Scientist: A phenylalanine on one of the target's helices lies in the site this antibody Fv faces. The target is a Cro/CI family transcriptional regulator from Burkholderiales.

Its sequence is: MLMLINHTVYDGRMDKLKSFFAGIPRSDRDHFAARCGTTAAFLRNVIYGQRKAGEKLCVAIERESGGVVTRRDLRPDDWHLIWPELAEPMKEEA

The starting Fv is: VH: EVQLVESGGGLVQPGRSLRLSCAASGFSFSSSNMNWVRQAPGKGLEWVSGILPPSGITSYADSVQGRFTISRDNGKNSLYLQMNSLRAEDTALYFCAKTERTGSGIFSLDVWGQGTMVTVSS VL: QSELTQPRSVSGSPGQSVTISCTGSSSNNIGSNDVHWYQQHPGKAPKLLISGNSNRPSGVPDRFSGSKSGNTASLTISGLQAEDEADYYCQSFEISKLRNVFGTGTDVTVL

Predicted starting complex, target first:
Amino acid sequence: MLMLINHTVYDGRMDKLKSFFAGIPRSDRDHFAARCGTTAAFLRNVIYGQRKAGEKLCVAIERESGGVVTRRDLRPDDWHLIWPELAEPMKEEA
Amino acid sequence: EVQLVESGGGLVQPGRSLRLSCAASGFSFSSSNMNWVRQAPGKGLEWVSGILPPSGITSYADSVQGRFTISRDNGKNSLYLQMNSLRAEDTALYFCAKTERTGSGIFSLDVWGQGTMVTVSS
Amino acid sequence: QSELTQPRSVSGSPGQSVTISCTGSSSNNIGSNDVHWYQQHPGKAPKLLISGNSNRPSGVPDRFSGSKSGNTASLTISGLQAEDEADYYCQSFEISKLRNVFGTGTDVTVL
């Protein structure tokens, strides 16, 4: 499965992370990244498709963004395999 | 039961300050996005400010930027709005509201308080 | 402030359907953002009616439905009842600015 892949960057998969990061005041971006256990440079690599966010980083981004960017957003192809508990919850009839 | 109860409103003169509080109960306050929304008498809803839960990243409407400060105390399950340099146009009923944390409603304001009235008048 | 545009008022007779539009501006396009709807009776706090364009929270009657197409969201009240007389607001969240935006509000009158 070769990422052909020069379309990965513009298929919009990381648009939420990109928009959220742009919404943080520039002077606060390094602090946000540090709270996630990473760097602003690494987050930009994830945004532009050069790196994939590992499972730990996905959890941290979801937590630190207050749920604006979710683990599903960050791992759209395989979140089911990593976090099966995130499968659609039972409907609220119960 | 999920509840939000605002307090701290009152009559103040222009240029003065006022601090609003919102006491939260019945949900995980520390993991919720919290917001202040105001409604001037006879007018529509206007979002004022929001704060994201763990980092405390804040945002403000242009009309209040630089004058209002939102904050939270997760240990007290309380949300605050410090309002400085008040103007007549800040007169409104101020609501505290929370968002859902996950799902399609993450940005929806699913629980509202009843509001606290702020009147800015000479 | 940016606002989402709604008609000032709509009206209908009991049992009819009414539809309220919510249109983004050039500075606040809602095509990629979820839209939420609120009902507000006089003297009361707003109540969440529709989230995520079309989802009804528990306890909201199924006569309320929402949809979105392009830069316009719609709330439809079918089988209009007297208690539906209220103000209705749409709202979206602008991720790139981390801010909420409300619609201008629509006064629904039941004739």

Colleague: All structures and binding outcomes we discuss are computed, not measured. Numbering runs sequentially along each chain. Binder residues are marked VH or VL, and the others are the target's. Each variant is built on and compared with the template, the best design so far.

Scientist: VH N33 in CDR-H1 hydrogen-bonds to the backbone of G66. What does N to A at position 33 do?

Colleague: Predicted binding is about the same, so the template stays. Alanine makes no lasting contact, which suggests the hydrogen bond adds little.

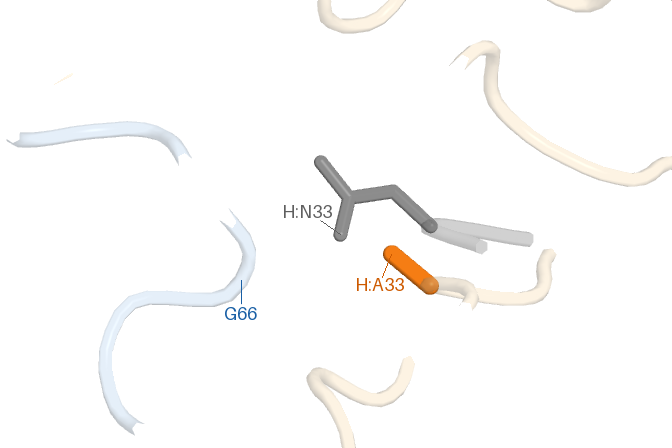
N to A at VH position 33 beside G66, with the old side chain gray, the new one orange and target residues blue. Dashes in these pictures mark polar contacts in a single prediction; the discussion ignores those that don't recur across predictions.

Scientist: VL L98 in CDR-L3 rests against that phenylalanine, F20, and against G23. What about L to Q at position 98?

Colleague: Computed binding goes down sharply, and the complex has no reliable predicted arrangement. A polar amide probably suits this hydrophobic surface poorly.

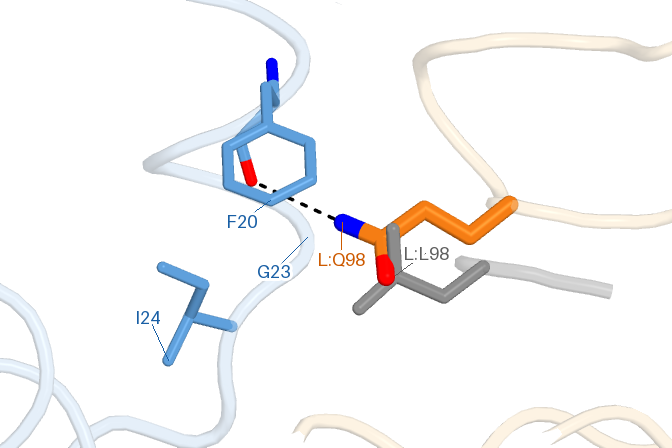
L to Q at VL position 98, with F20, G23 and I24.

Scientist: VH L52 in CDR-H2 also touches F20. And L to T at position 52?

Colleague: It is strongly disfavored by the calculation, which cannot place the Fv with confidence. Threonine is likely too short and polar to cover the ring.

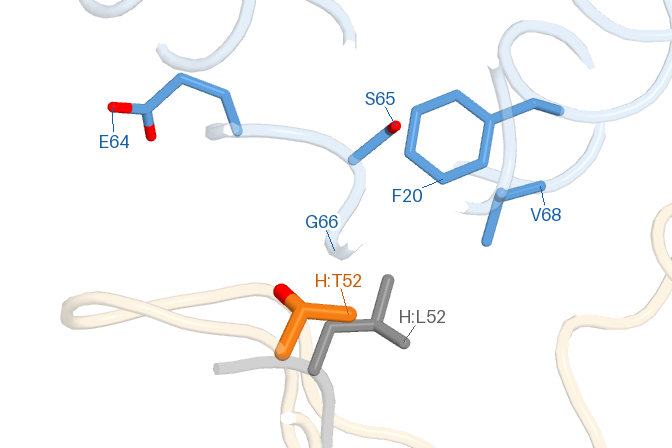
L to T at VH position 52, with F20, S65 and V68.

Scientist: VH G103 in CDR-H3 has no stable contact. How does G to S at position 103 fare?

Colleague: It outperforms in silico and becomes the template. Serine grazes T70, R72, L86 and M90, while VH I106 leaves G67. Such light contacts hardly explain the gain; serine may restrain the loop.

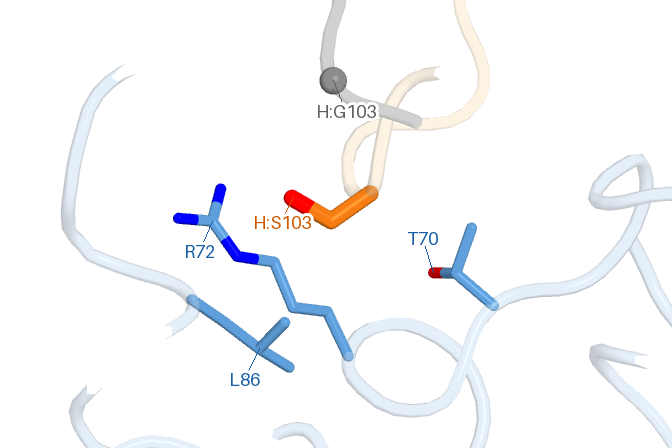
G to S at VH position 103 near T70, R72 and L86, with the old binder overlaid on the new pose.

Scientist: VH G105 brushes G67 and T70. What follows from G to N at position 105?

Colleague: Computed binding holds level, and glycine stays. Asparagine finds no steady partner, VH P54 loses R63, and VH S55 loses its hydrogen bond to the E64 backbone, apparently at little cost.

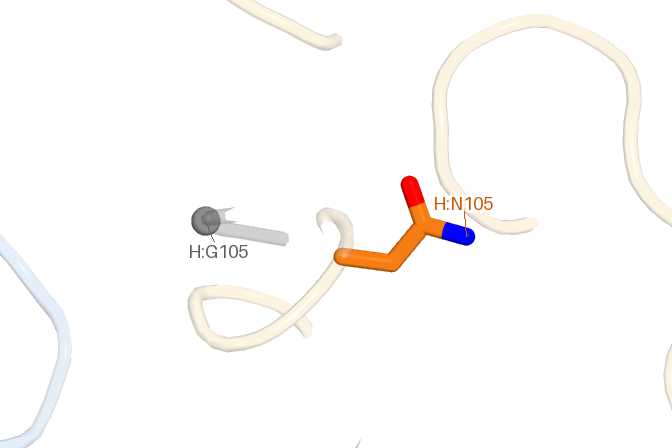
G to N at VH position 105, with the old binder overlaid on the new pose.

Scientist: VL F93 in CDR-L3 lies against V68. What about F to D at position 93?

Colleague: Predicted binding is far weaker, with no dependable bound structure. Burying a charge against valine in place of a ring is probably costly.

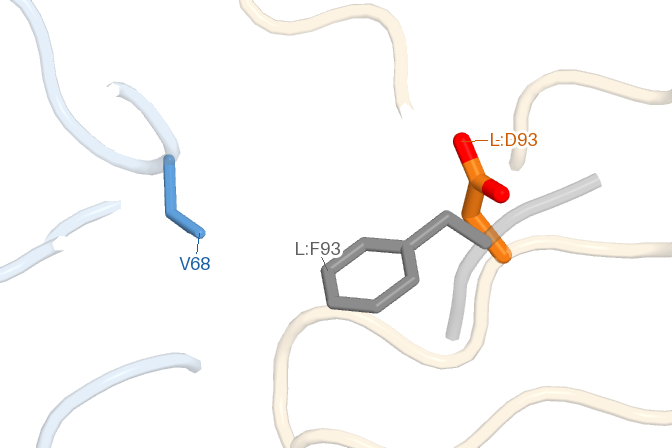
F to D at VL position 93, with V68.

Scientist: VH S28 in CDR-H1 just reaches E93. Does S to T at position 28 matter?

Colleague: The calculation rates them alike, so serine remains. Threonine has no persistent contact, and the position seems peripheral.

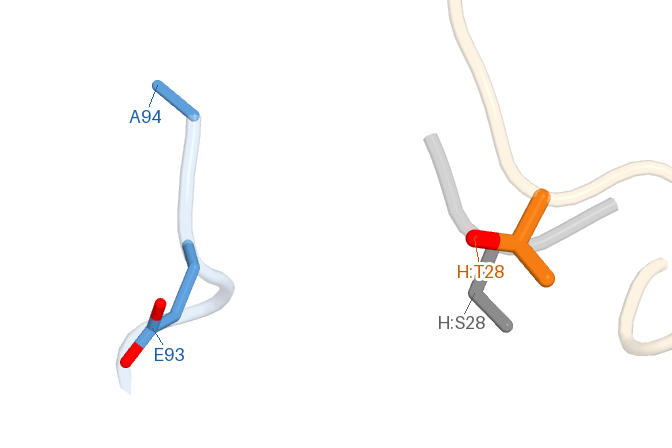
S to T at VH position 28, with E93 and A94.

Scientist: VH R101 in CDR-H3 leans on E93 and forms a salt bridge with it. And R to W at position 101?

Colleague: That substitution is expected to hurt. Tryptophan contacts E62, G66 and G67 instead, which presumably fails to repay the lost charge pair.

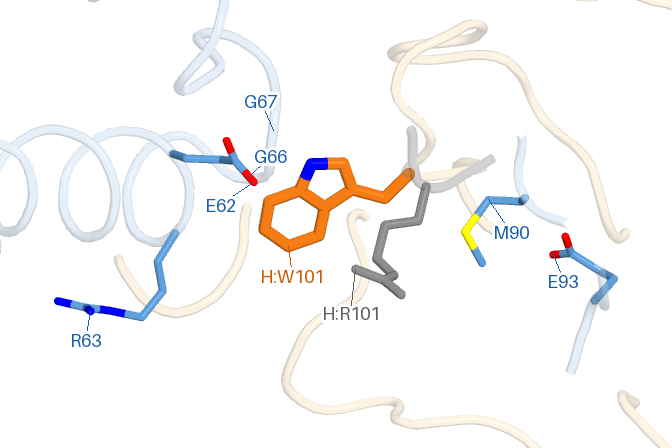
R to W at VH position 101, with E62, G66, G67 and E93.

Scientist: Back to VL L98, against F20 and G23. What does L to F at position 98 give?

Colleague: It underperforms in silico, and its placement is uncertain. Hydrophobicity alone seems insufficient here; the rigid ring may be too bulky.

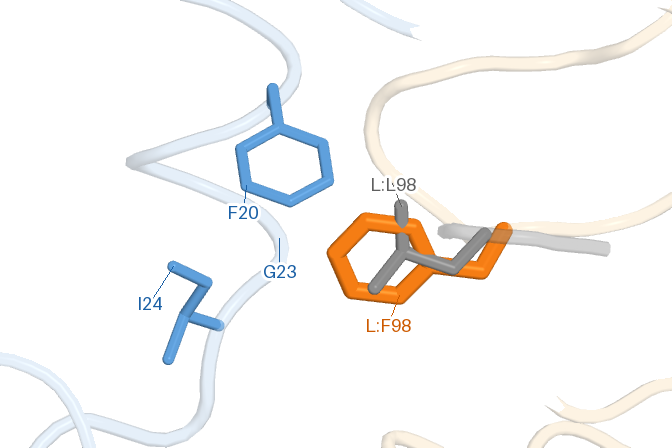
L to F at VL position 98, with F20, G23 and I24.

Scientist: VH F107 in CDR-H3 sits on V68. How about F to L at position 107?

Colleague: Computed binding goes up greatly, making this the template. Leucine keeps V68 while the surrounding contacts shift. VH L52 gains S65, VH T102 gains G66, VH P54 trades R63 and E64 for R35, and VH N33 stops packing against G66. The smaller side chain may let the loops settle more comfortably.

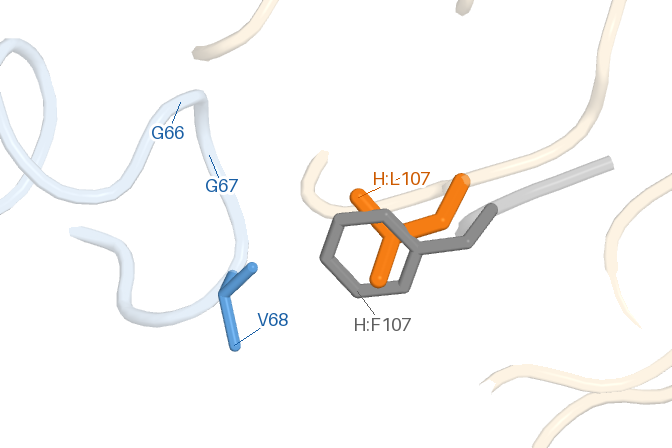
F to L at VH position 107, with G66, G67 and V68.

Scientist: The backbone of VH S104 hydrogen-bonds to R72. What happens with S to D at position 104?

Colleague: Predicted binding hardly moves, and the template stands. Aspartate lies against M90 rather than pairing with R72. VH N33 gains G66 and VH S103 settles against L86, while VH L52 loses S65 and VH T102 loses G66 and G67. These shifts may cancel.

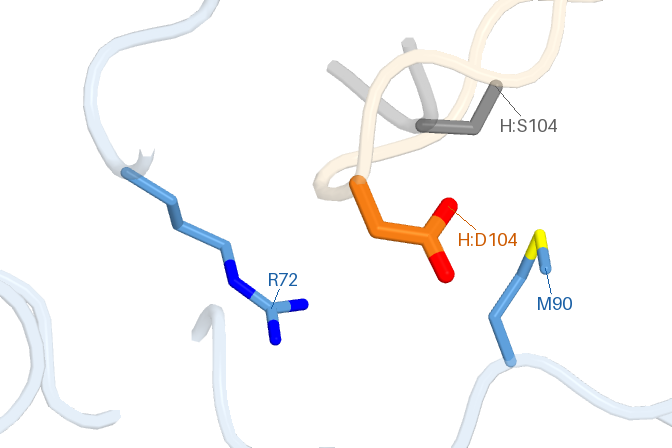
S to D at VH position 104 near R72 and M90, with the old binder overlaid on the new pose.

Scientist: VH P53 in CDR-H2 contacts G66. And P to T at position 53?

Colleague: The calculation favors it, so it joins the template. Threonine only skims R63 and G66, but VH P54 regains R63 and E64, and swaps its packing against R35 for a hydrogen bond from its own backbone. VH L52 loses S65 and VH T102 loses G66. Removing one of two consecutive prolines may let the other sit better.

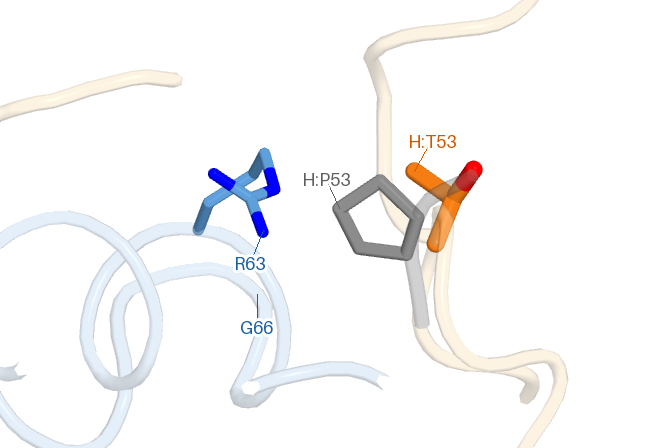
P to T at VH position 53, with R63 and G66.

Scientist: Returning to VL F93 on V68, what does F to Y at position 93 do?

Colleague: It ties in silico, so phenylalanine stays. Tyrosine still covers V68, although VH L107 loses G67. The ring seems to be what counts, with the hydroxyl tolerated.

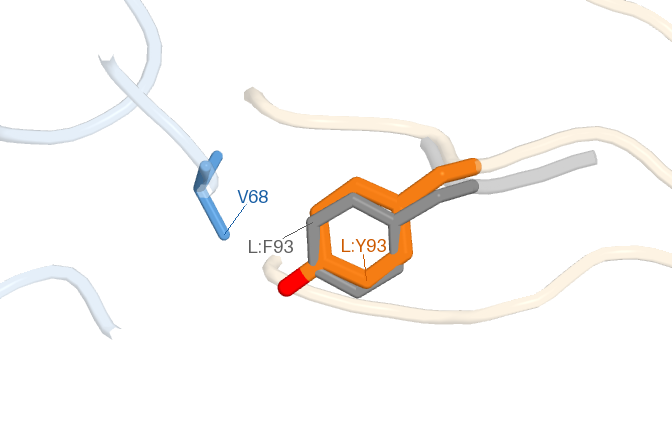
F to Y at VL position 93, with V68.

Scientist: VH P54 now touches R63 and E64, with its backbone bonded to R35. What about P to A at position 54?

Colleague: Predicted binding is weaker. Alanine keeps all those contacts, VH L52 gains S65, VH T102 gains G66 and G67, and VH L107 loses G67. The contacts don't explain the drop; proline's rigidity may matter.

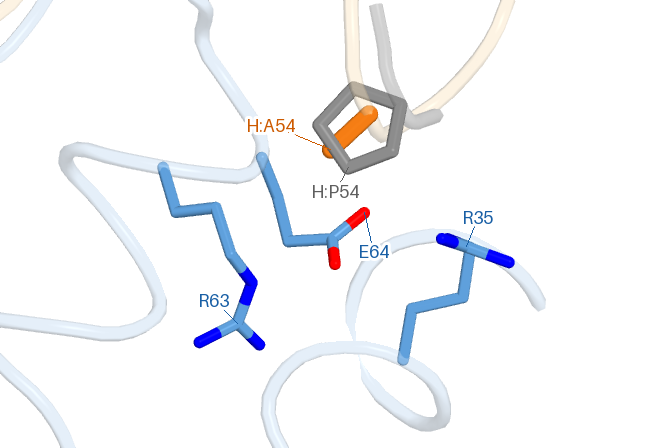
P to A at VH position 54, with R35, R63 and E64.

Scientist: VL I95 in CDR-L3 touches K16, S19, F20 and V68. How does I to D at position 95 fare?

Colleague: It is disfavored by the calculation. Aspartate keeps K16 and S19 and adds a salt bridge with K16, but gives up F20 and V68. The hydrophobic contact is probably worth more than the charge pair.

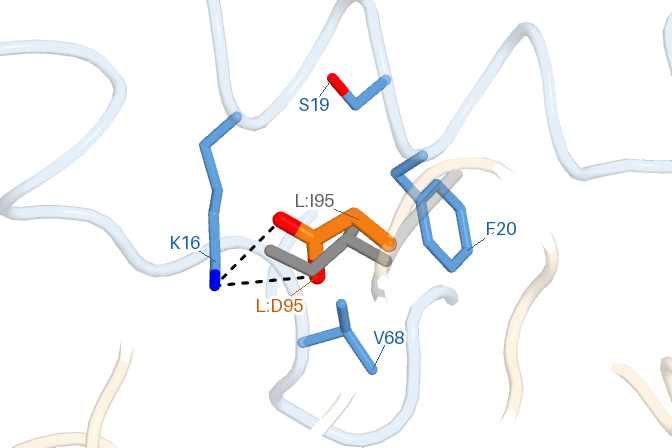
I to D at VL position 95, with K16, S19, F20 and V68.

Scientist: With VL L98 still on F20 and G23, what about L to I at position 98?

Colleague: Computed binding is essentially unchanged, and leucine is kept. Isoleucine holds both contacts and adds I24, VH I57 gains F20 and F32, and VH L107 loses G67. Taken with glutamine and phenylalanine, this suggests a preference for a medium-sized aliphatic side chain.

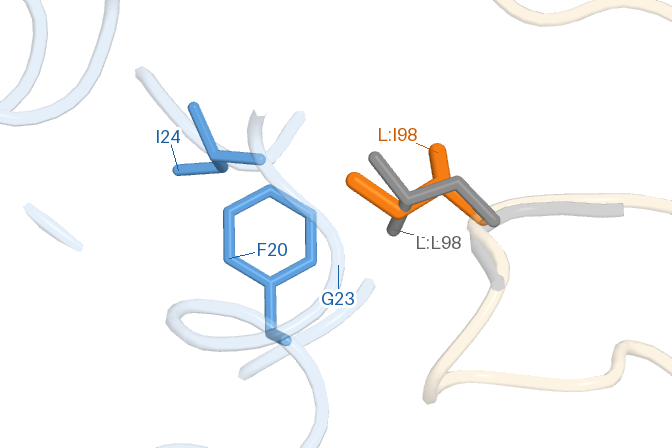
L to I at VL position 98, with F20, G23 and I24.

Scientist: Which design ranks highest overall?

Colleague: The one with three VH substitutions: P to T at position 53, G to S at position 103 and F to L at position 107. Its predicted binding is far stronger than the starting Fv's, and its interface is modelled with confidence.

Its sequence is: VH: EVQLVESGGGLVQPGRSLRLSCAASGFSFSSSNMNWVRQAPGKGLEWVSGILTPSGITSYADSVQGRFTISRDNGKNSLYLQMNSLRAEDTALYFCAKTERTSSGILSLDVWGQGTMVTVSS VL: QSELTQPRSVSGSPGQSVTISCTGSSSNNIGSNDVHWYQQHPGKAPKLLISGNSNRPSGVPDRFSGSKSGNTASLTISGLQAEDEADYYCQSFEISKLRNVFGTGTDVTVL

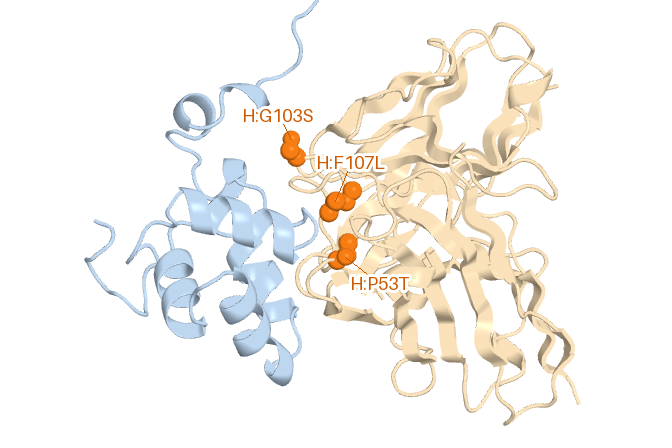
The whole final complex, with the target pale blue, the binder pale orange and side chains that differ from the start as orange spheres.

Scientist: So what does this target want from a binder?

Colleague: The predictions favor well-sized hydrophobic side chains over F20, G23 and V68. That means leucine at VH 52 and 107, phenylalanine or tyrosine at VL 93, isoleucine at VL 95, and leucine or isoleucine at VL 98. Near R35, R63 and E64, they favor proline at VH 54 preceded by threonine. In CDR-H3, they prefer serine to glycine at VH 103 and arginine to tryptophan at VH 101.

They disfavor swapping the hydrophobic contacts for small polar, amide or charged side chains, even when a salt bridge forms, and they disfavor phenylalanine at VH 107 or VL 98.